Engineer: The target is a bacterial RelE/ParE family toxin from a type II toxin-antitoxin system. Its site mixes exposed hydrophobic side chains with charged ones, notably arginines. How does a nanobody cover the greasy parts while accommodating the charges?

Target: MLRASVSNSARRFVESREPKHRRQILNKILSLCQNPTPADSQPLKGTQLGERRATVGEYRIIYWVVQSEEEGLPDILYVGGIGKRNDDEVYRRFAR

Starting nanobody: QVQLQESGGGLVQAGGSLRLSCAASGSISDFFTLDWDRQAPGKQRELVATIFSDDVTDYADSVKGRFTISRDNAKNTVYLQMNSLKPEDTAVYYCNARKVVSPRKLVYYWGQGTQVTVSS

Predicted complex (target, then binder):
Amino acid sequence: MLRASVSNSARRFVESREPKHRRQILNKILSLCQNPTPADSQPLKGTQLGERRATVGEYRIIYWVVQSEEEGLPDILYVGGIGKRNDDEVYRRFAR
Amino acid sequence: QVQLQESGGGLVQAGGSLRLSCAASGSISDFFTLDWDRQAPGKQRELVATIFSDDVTDYADSVKGRFTISRDNAKNTVYLQMNSLKPEDTAVYYCNARKVVSPRKLVYYWGQGTQVTVSS
């Protein structure tokens, strides 16, 4: 099982959501830690970190796995960005 | 560099309670996710509890309903309230956090741990 971490921008986005939507997003992040490649996840094209996108409600999560520097410690599910599904700006920061 | 320090461990009889504290030398508001882990002698370290926000937490099945993780950002402290303790809960308990230092590199921060011993 992966351990979660989030970028500062993703954190600010989540913290600005109403409580119900914040819980939805964070629970999706927990589920991605158990399975980072669920059926609703797609790799992003033209990126170099193995970035993927997944959907939760009206939101899109951009994330990738970061390998732990120490053997025996879990790898990290890193959430690089979160935005509304119709907001391509979050996607553009990662897709080139 | 942030340092984490656990306290509150000790010897307790089965059925008892303990509250562990994890104090940070820097602001814990920089860490969105904070965890408690434990390691018993001869066993692998295991995740016990995770906190994202006060209302989004996750627990190992073995401690659900007995343990509660919480955080106080003003005091830069994470807590683990442990109730209905069992001998199987005997372990060194560690808090940990993670910080991104580059897009491909995360650094784990761990405390030195606090011993919890539950006698029958």

Analyst: Every structure and binding outcome here is a computer prediction, not a measurement. Numbering runs sequentially along each chain, without an antibody scheme, and edits are always to the binder. Each variant faces the incumbent, the best design so far.

Engineer: What about aspartate 35 to arginine in CDR1, valine 56 to threonine in CDR2 and tyrosine 108 to leucine in CDR3?

Analyst: They are predicted to weaken binding greatly, leaving no reliable pose. Asp35 pairs with target Arg3, which an arginine would probably repel. Val56 touches target Arg23 and Leu26, and Tyr108 covers target Leu73 and Ile76, so blame cannot be assigned.

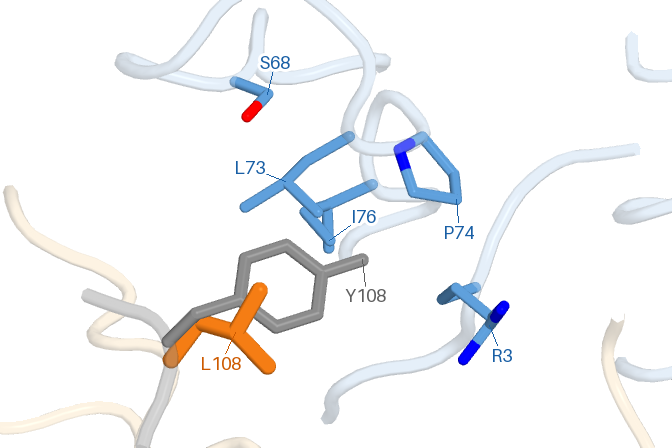
Tyrosine 108 to leucine, overlaid near target Leu73 and Ile76, with the old side chain gray, the new orange and target residues blue. Throughout, dashed lines are the polar contacts of just the one model drawn; some don't hold up in repeat predictions, and the text doesn't count them.

Engineer: Phenylalanine 31 to glutamate in CDR1, with proline 103 to methionine and lysine 105 to tryptophan in CDR3?

Analyst: Predicted binding weakens sharply, with no trustworthy placement. Phe31 and Lys105 only graze the target, while Pro103's backbone hydrogen-bonds to target Trp64. Replacing proline might loosen that loop.

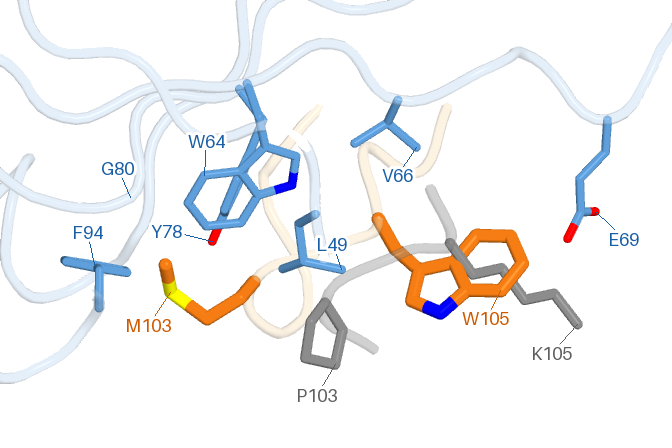
Lysine 105 to tryptophan and proline 103 to methionine, overlaid near target Trp64, Val66 and Glu69.

Engineer: Phenylalanine 32 to tyrosine alone, in CDR1?

Analyst: That is predicted to weaken binding severely, and the pose becomes uncertain. Phe32 nestles against target Val6, Arg11, Glu15 and Leu26, where an added hydroxyl may lack room or a partner.

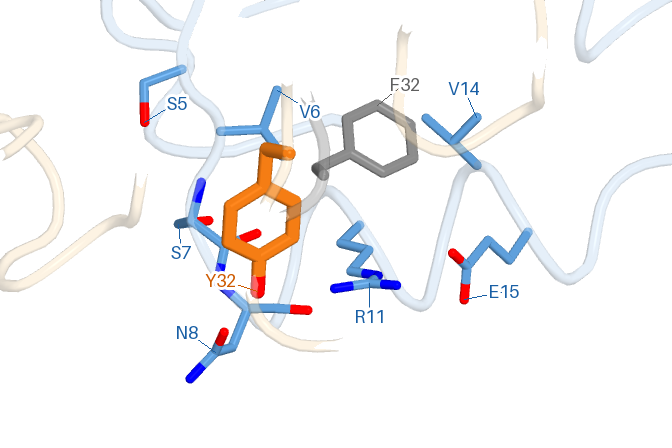
Phenylalanine 32 to tyrosine, overlaid near target Val6, Arg11 and Glu15.

Engineer: Aspartate 58 to asparagine, in CDR2?

Analyst: It is predicted to strengthen binding, and becomes the incumbent. Asn58 keeps the contact with target Leu30 and adds target Met1. A neutral amide plausibly costs less than a charge beside these hydrophobic residues.

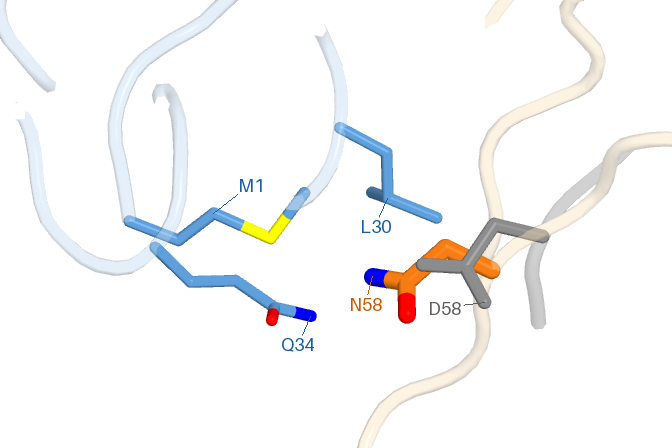
Aspartate 58 to asparagine, with target Met1, Leu30 and Gln34.

Engineer: Serine 53 to arginine and aspartate 55 to glutamate in CDR2, plus arginine 104 to leucine in CDR3?

Analyst: Expect binding to weaken greatly. Arg53 pairs with target Glu15 but approaches the like charge of target Arg11. Glu55 loses aspartate's salt bridge to target Arg23, while Leu104 retains target Leu49. The CDR2 changes may be responsible, though neither is isolated.

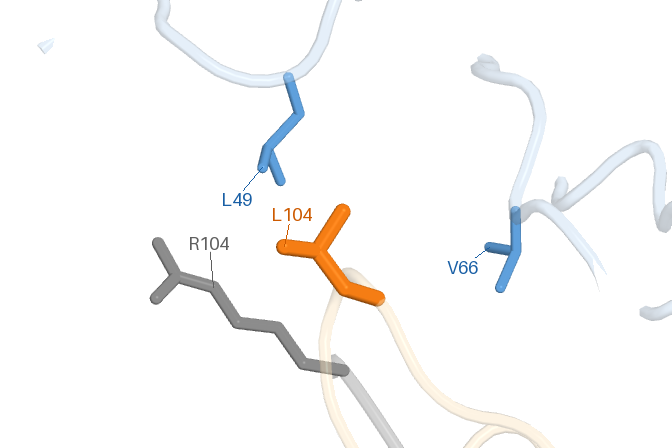
Arginine 104 to leucine, with target Leu49 and Val66.

Engineer: And serine 53 to tryptophan?

Analyst: This variant is predicted to weaken binding. Serine merely brushes target Leu26. Tryptophan reaches target Val14 and Glu15, but binder Phe32, Leu47 and Phe52 lose packing, suggesting that its bulk displaces useful contacts.

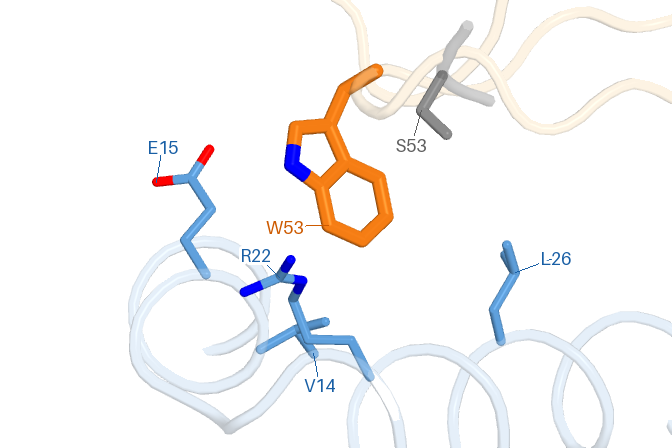
Serine 53 to tryptophan, with target Val14, Glu15, Arg22 and Leu26.

Engineer: Aspartate 55 to asparagine, proline 103 to arginine and tyrosine 108 to alanine?

Analyst: Together they weaken predicted binding. Arg103 gains packing against target Leu49, Trp64 and Phe94, but Asn55 lets go of target Arg23 and Ala108 of target Ile76. Those losses apparently outweigh the gain.

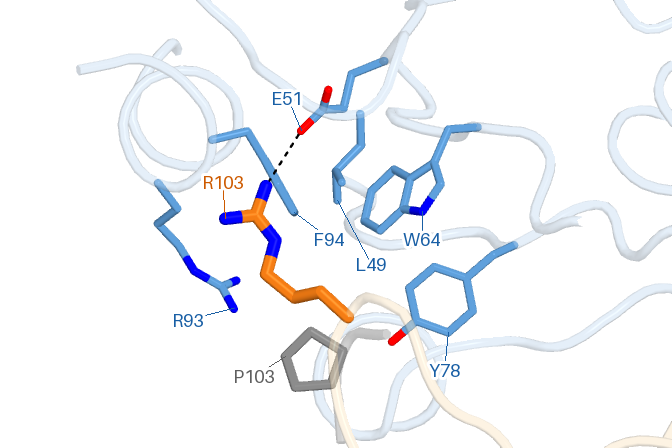
Proline 103 to arginine, with target Leu49, Trp64 and Phe94.

Engineer: Serine 29 to aspartate in CDR1, with leucine 106 to proline in CDR3?

Analyst: The pair is predicted to strengthen binding, so both edits carry forward. Asp29 preserves a backbone hydrogen bond to target Arg11. Pro106 keeps target Val66, trading Ile76 for Ser68 and Glu69. Favorable charge or a stiffer loop could explain the gain.

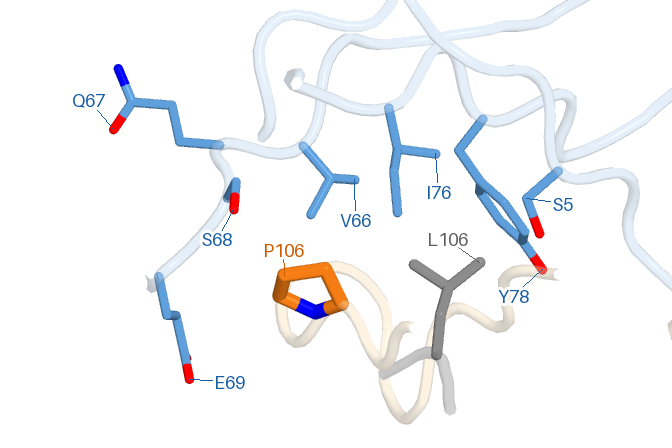
Leucine 106 to proline, with target Val66, Ser68, Glu69 and Ile76.

Engineer: Phenylalanine 32 to leucine?

Analyst: Here it is predicted to weaken binding greatly. Leucine holds target Val6 and Arg11 but loses Val14, Glu15 and Leu26. Binder Asp55 also parts from target Arg23, so the disturbance seems to spread into CDR2.

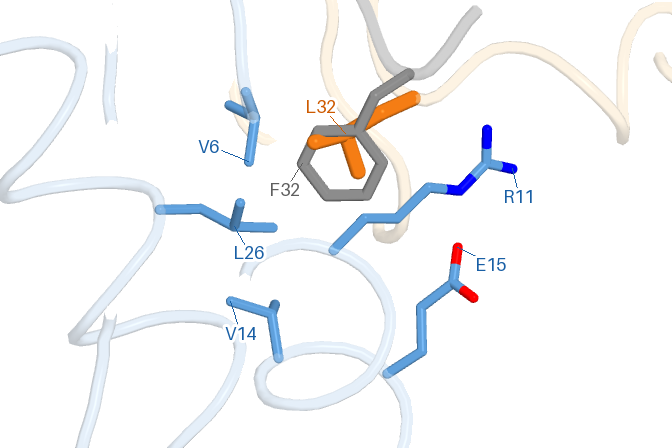
Phenylalanine 32 to leucine, with target Val6, Arg11, Val14, Glu15 and Leu26.

Engineer: Threonine 57 to serine in CDR2, with asparagine 96 to isoleucine and arginine 104 to serine in CDR3?

Analyst: Modelled binding weakens. Positions 57 and 96 remain peripheral. Ser104 gives up arginine's packing against target Leu49 and its hydrogen bond to the target Gln48 backbone, probably because it is too short. Binder Asp55 again loses its salt bridge.

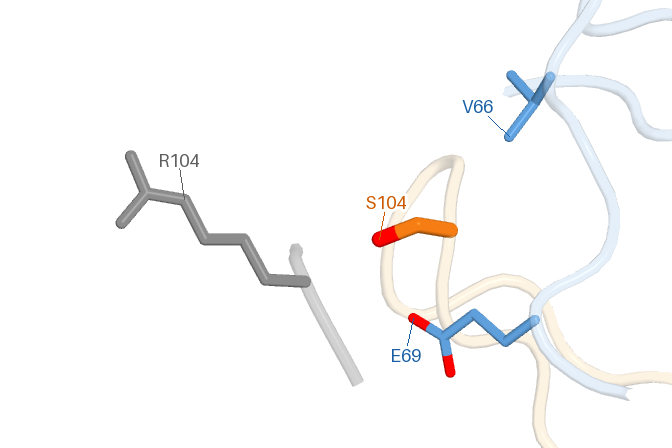
Arginine 104 to serine, with target Val66 and Glu69.

Engineer: Phenylalanine 32 to leucine again, now with serine 53 to glutamate and aspartate 55 to isoleucine?

Analyst: This combination is predicted to strengthen binding and takes over as incumbent. Leu32 now retains target Val14 and Leu26. Glu53 forms a salt bridge with target Arg22, despite nearby target Glu15. Ile55 exchanges a salt bridge for packing along target Arg22, Arg23 and Leu26, plus a backbone hydrogen bond to Arg23. Arginine's hydrocarbon stem can welcome a hydrophobic neighbor. Since leucine alone fared badly, its fit appears to depend on one or both CDR2 edits.

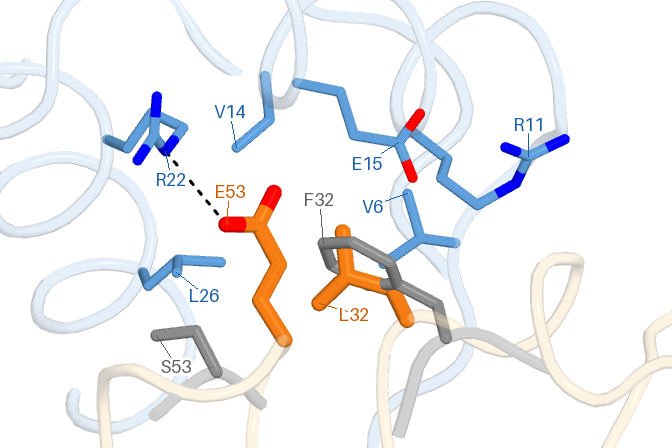
Phenylalanine 32 to leucine and serine 53 to glutamate, with target Val6, Val14, Arg22 and Leu26.

Engineer: Threonine 33 to serine in CDR1, valine 56 to serine, and valine 100 to alanine in CDR3?

Analyst: Binding is predicted to weaken drastically, with no dependable pose. Thr33 hydrogen-bonds to the target Ala4 backbone, Val56 rests on target Arg23, Leu26 and Asn27, and Val100 covers target Val66, Ile76 and Tyr78. Trimming them together probably removes too much packing.

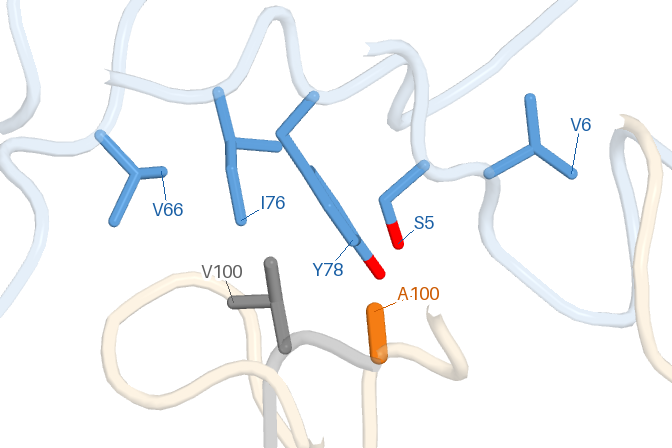
Valine 100 to alanine, with target Val66, Ile76 and Tyr78.

Engineer: Isoleucine 55 to glycine, asparagine 96 to leucine and proline 106 to valine?

Analyst: They greatly weaken predicted binding, and no convincing complex emerges. Asn96 hardly meets the target, but glycine discards the side chain lying along target Arg22 and Arg23. Valine may also reshape the loop beside target Val66.

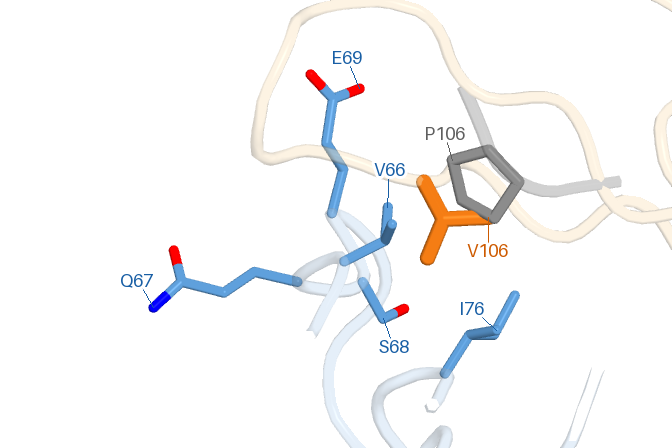
Proline 106 to valine, with target Val66, Glu69 and Ile76.

Engineer: Leucine 32 to valine?

Analyst: Predicted binding is essentially unchanged, so leucine stays. Valine keeps target Val6 and Arg11 while losing Val14 and Leu26. Those outer contacts seem dispensable alongside the present CDR2.

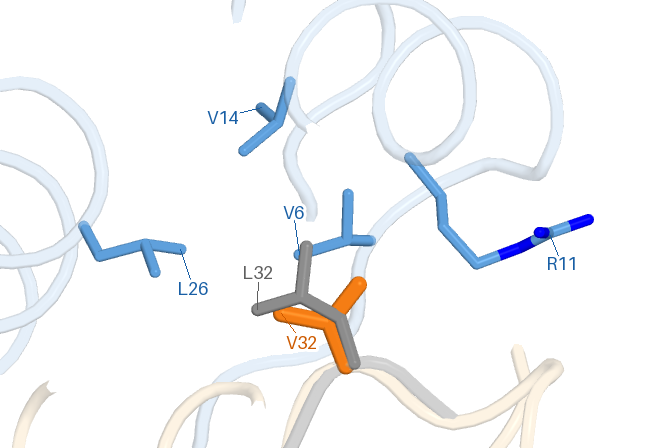
Leucine 32 to valine, with target Val6, Arg11, Val14 and Leu26.

Engineer: Leucine 32 to serine, isoleucine 55 to leucine and tyrosine 108 to arginine?

Analyst: The set is predicted to weaken binding heavily, leaving the pose unresolved. Serine would put a polar group by target Val6, leucine changes the branching by target Arg23, and arginine brings charge to target Leu73 and Ile76. Any could contribute.

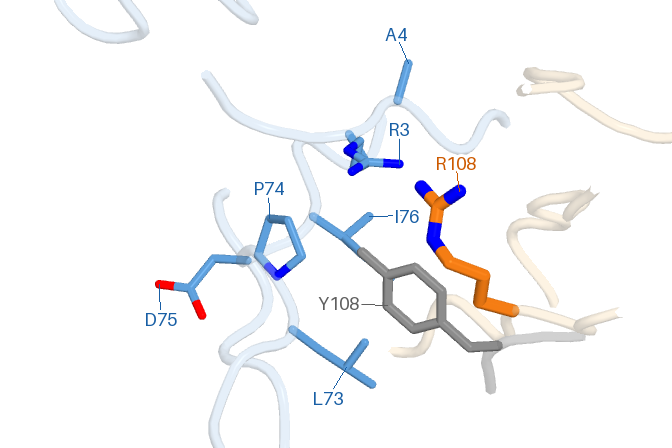
Tyrosine 108 to arginine, overlaid near target Arg3, Leu73 and Ile76.

Engineer: Aspartate 29 to glutamine?

Analyst: Modelled binding holds about level, and the incumbent remains. Both side chains only skim target Arg11 and Glu15, so charge here appears to matter little.

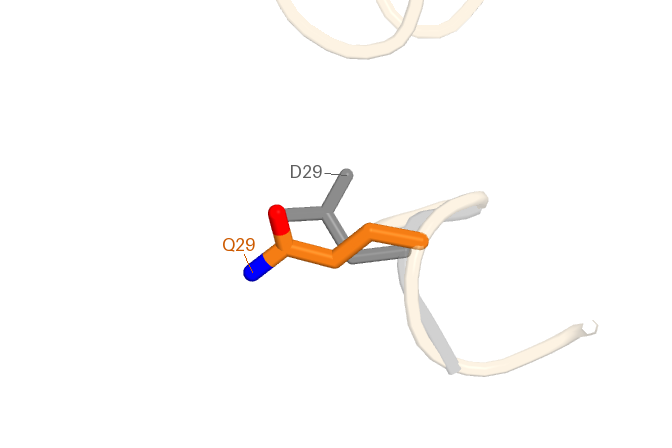
Aspartate 29 to glutamine, with no target residue close enough to show.

Engineer: Which design comes out best?

Analyst: The one carrying Asp29, Leu32, Glu53, Ile55, Asn58 and Pro106. It has a confident modelled interface and is predicted to bind far more strongly than the start.

Final nanobody: QVQLQESGGGLVQAGGSLRLSCAASGSIDDFLTLDWDRQAPGKQRELVATIFEDIVTNYADSVKGRFTISRDNAKNTVYLQMNSLKPEDTAVYYCNARKVVSPRKPVYYWGQGTQVTVSS

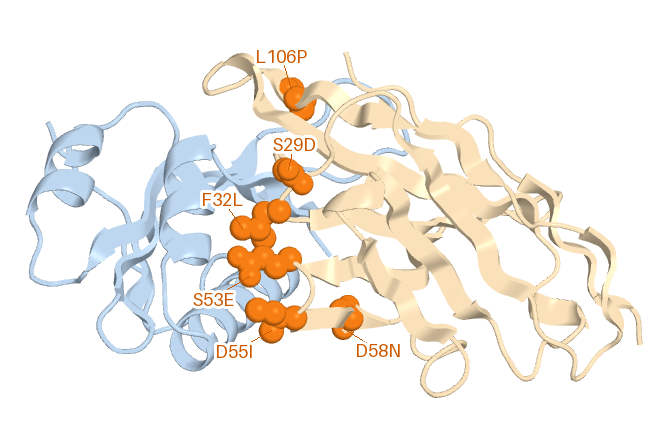
The whole final complex, target pale blue and binder pale orange, with side chains changed from the start as orange spheres.

Engineer: What does this target want from a binder?

Analyst: The predictions favor hydrophobic packing bordered by well-placed acids. Binder Phe52, Ile55 and Val56 cover the helix around target Leu26, with neutral Asn58 beside target Leu30. Binder Val100, Pro106 and Tyr108 cover the patch around target Ile76, while binder Arg98 and Arg104 hydrogen-bond to the target backbone. Binder Asp35 and Asp37 meet target Arg3, Asp30 meets target Arg11, and Glu53 meets target Arg22. Many of these roles are inferred from contacts rather than isolated edits.

Position 32 favors a nonpolar side chain, with leucine or valine tolerated once Glu53 and Ile55 are present. The predictions argue against tyrosine at 32 and tryptophan at 53 and, less certainly, against positive charge at 35 or 53 or shrinking the main packing residues.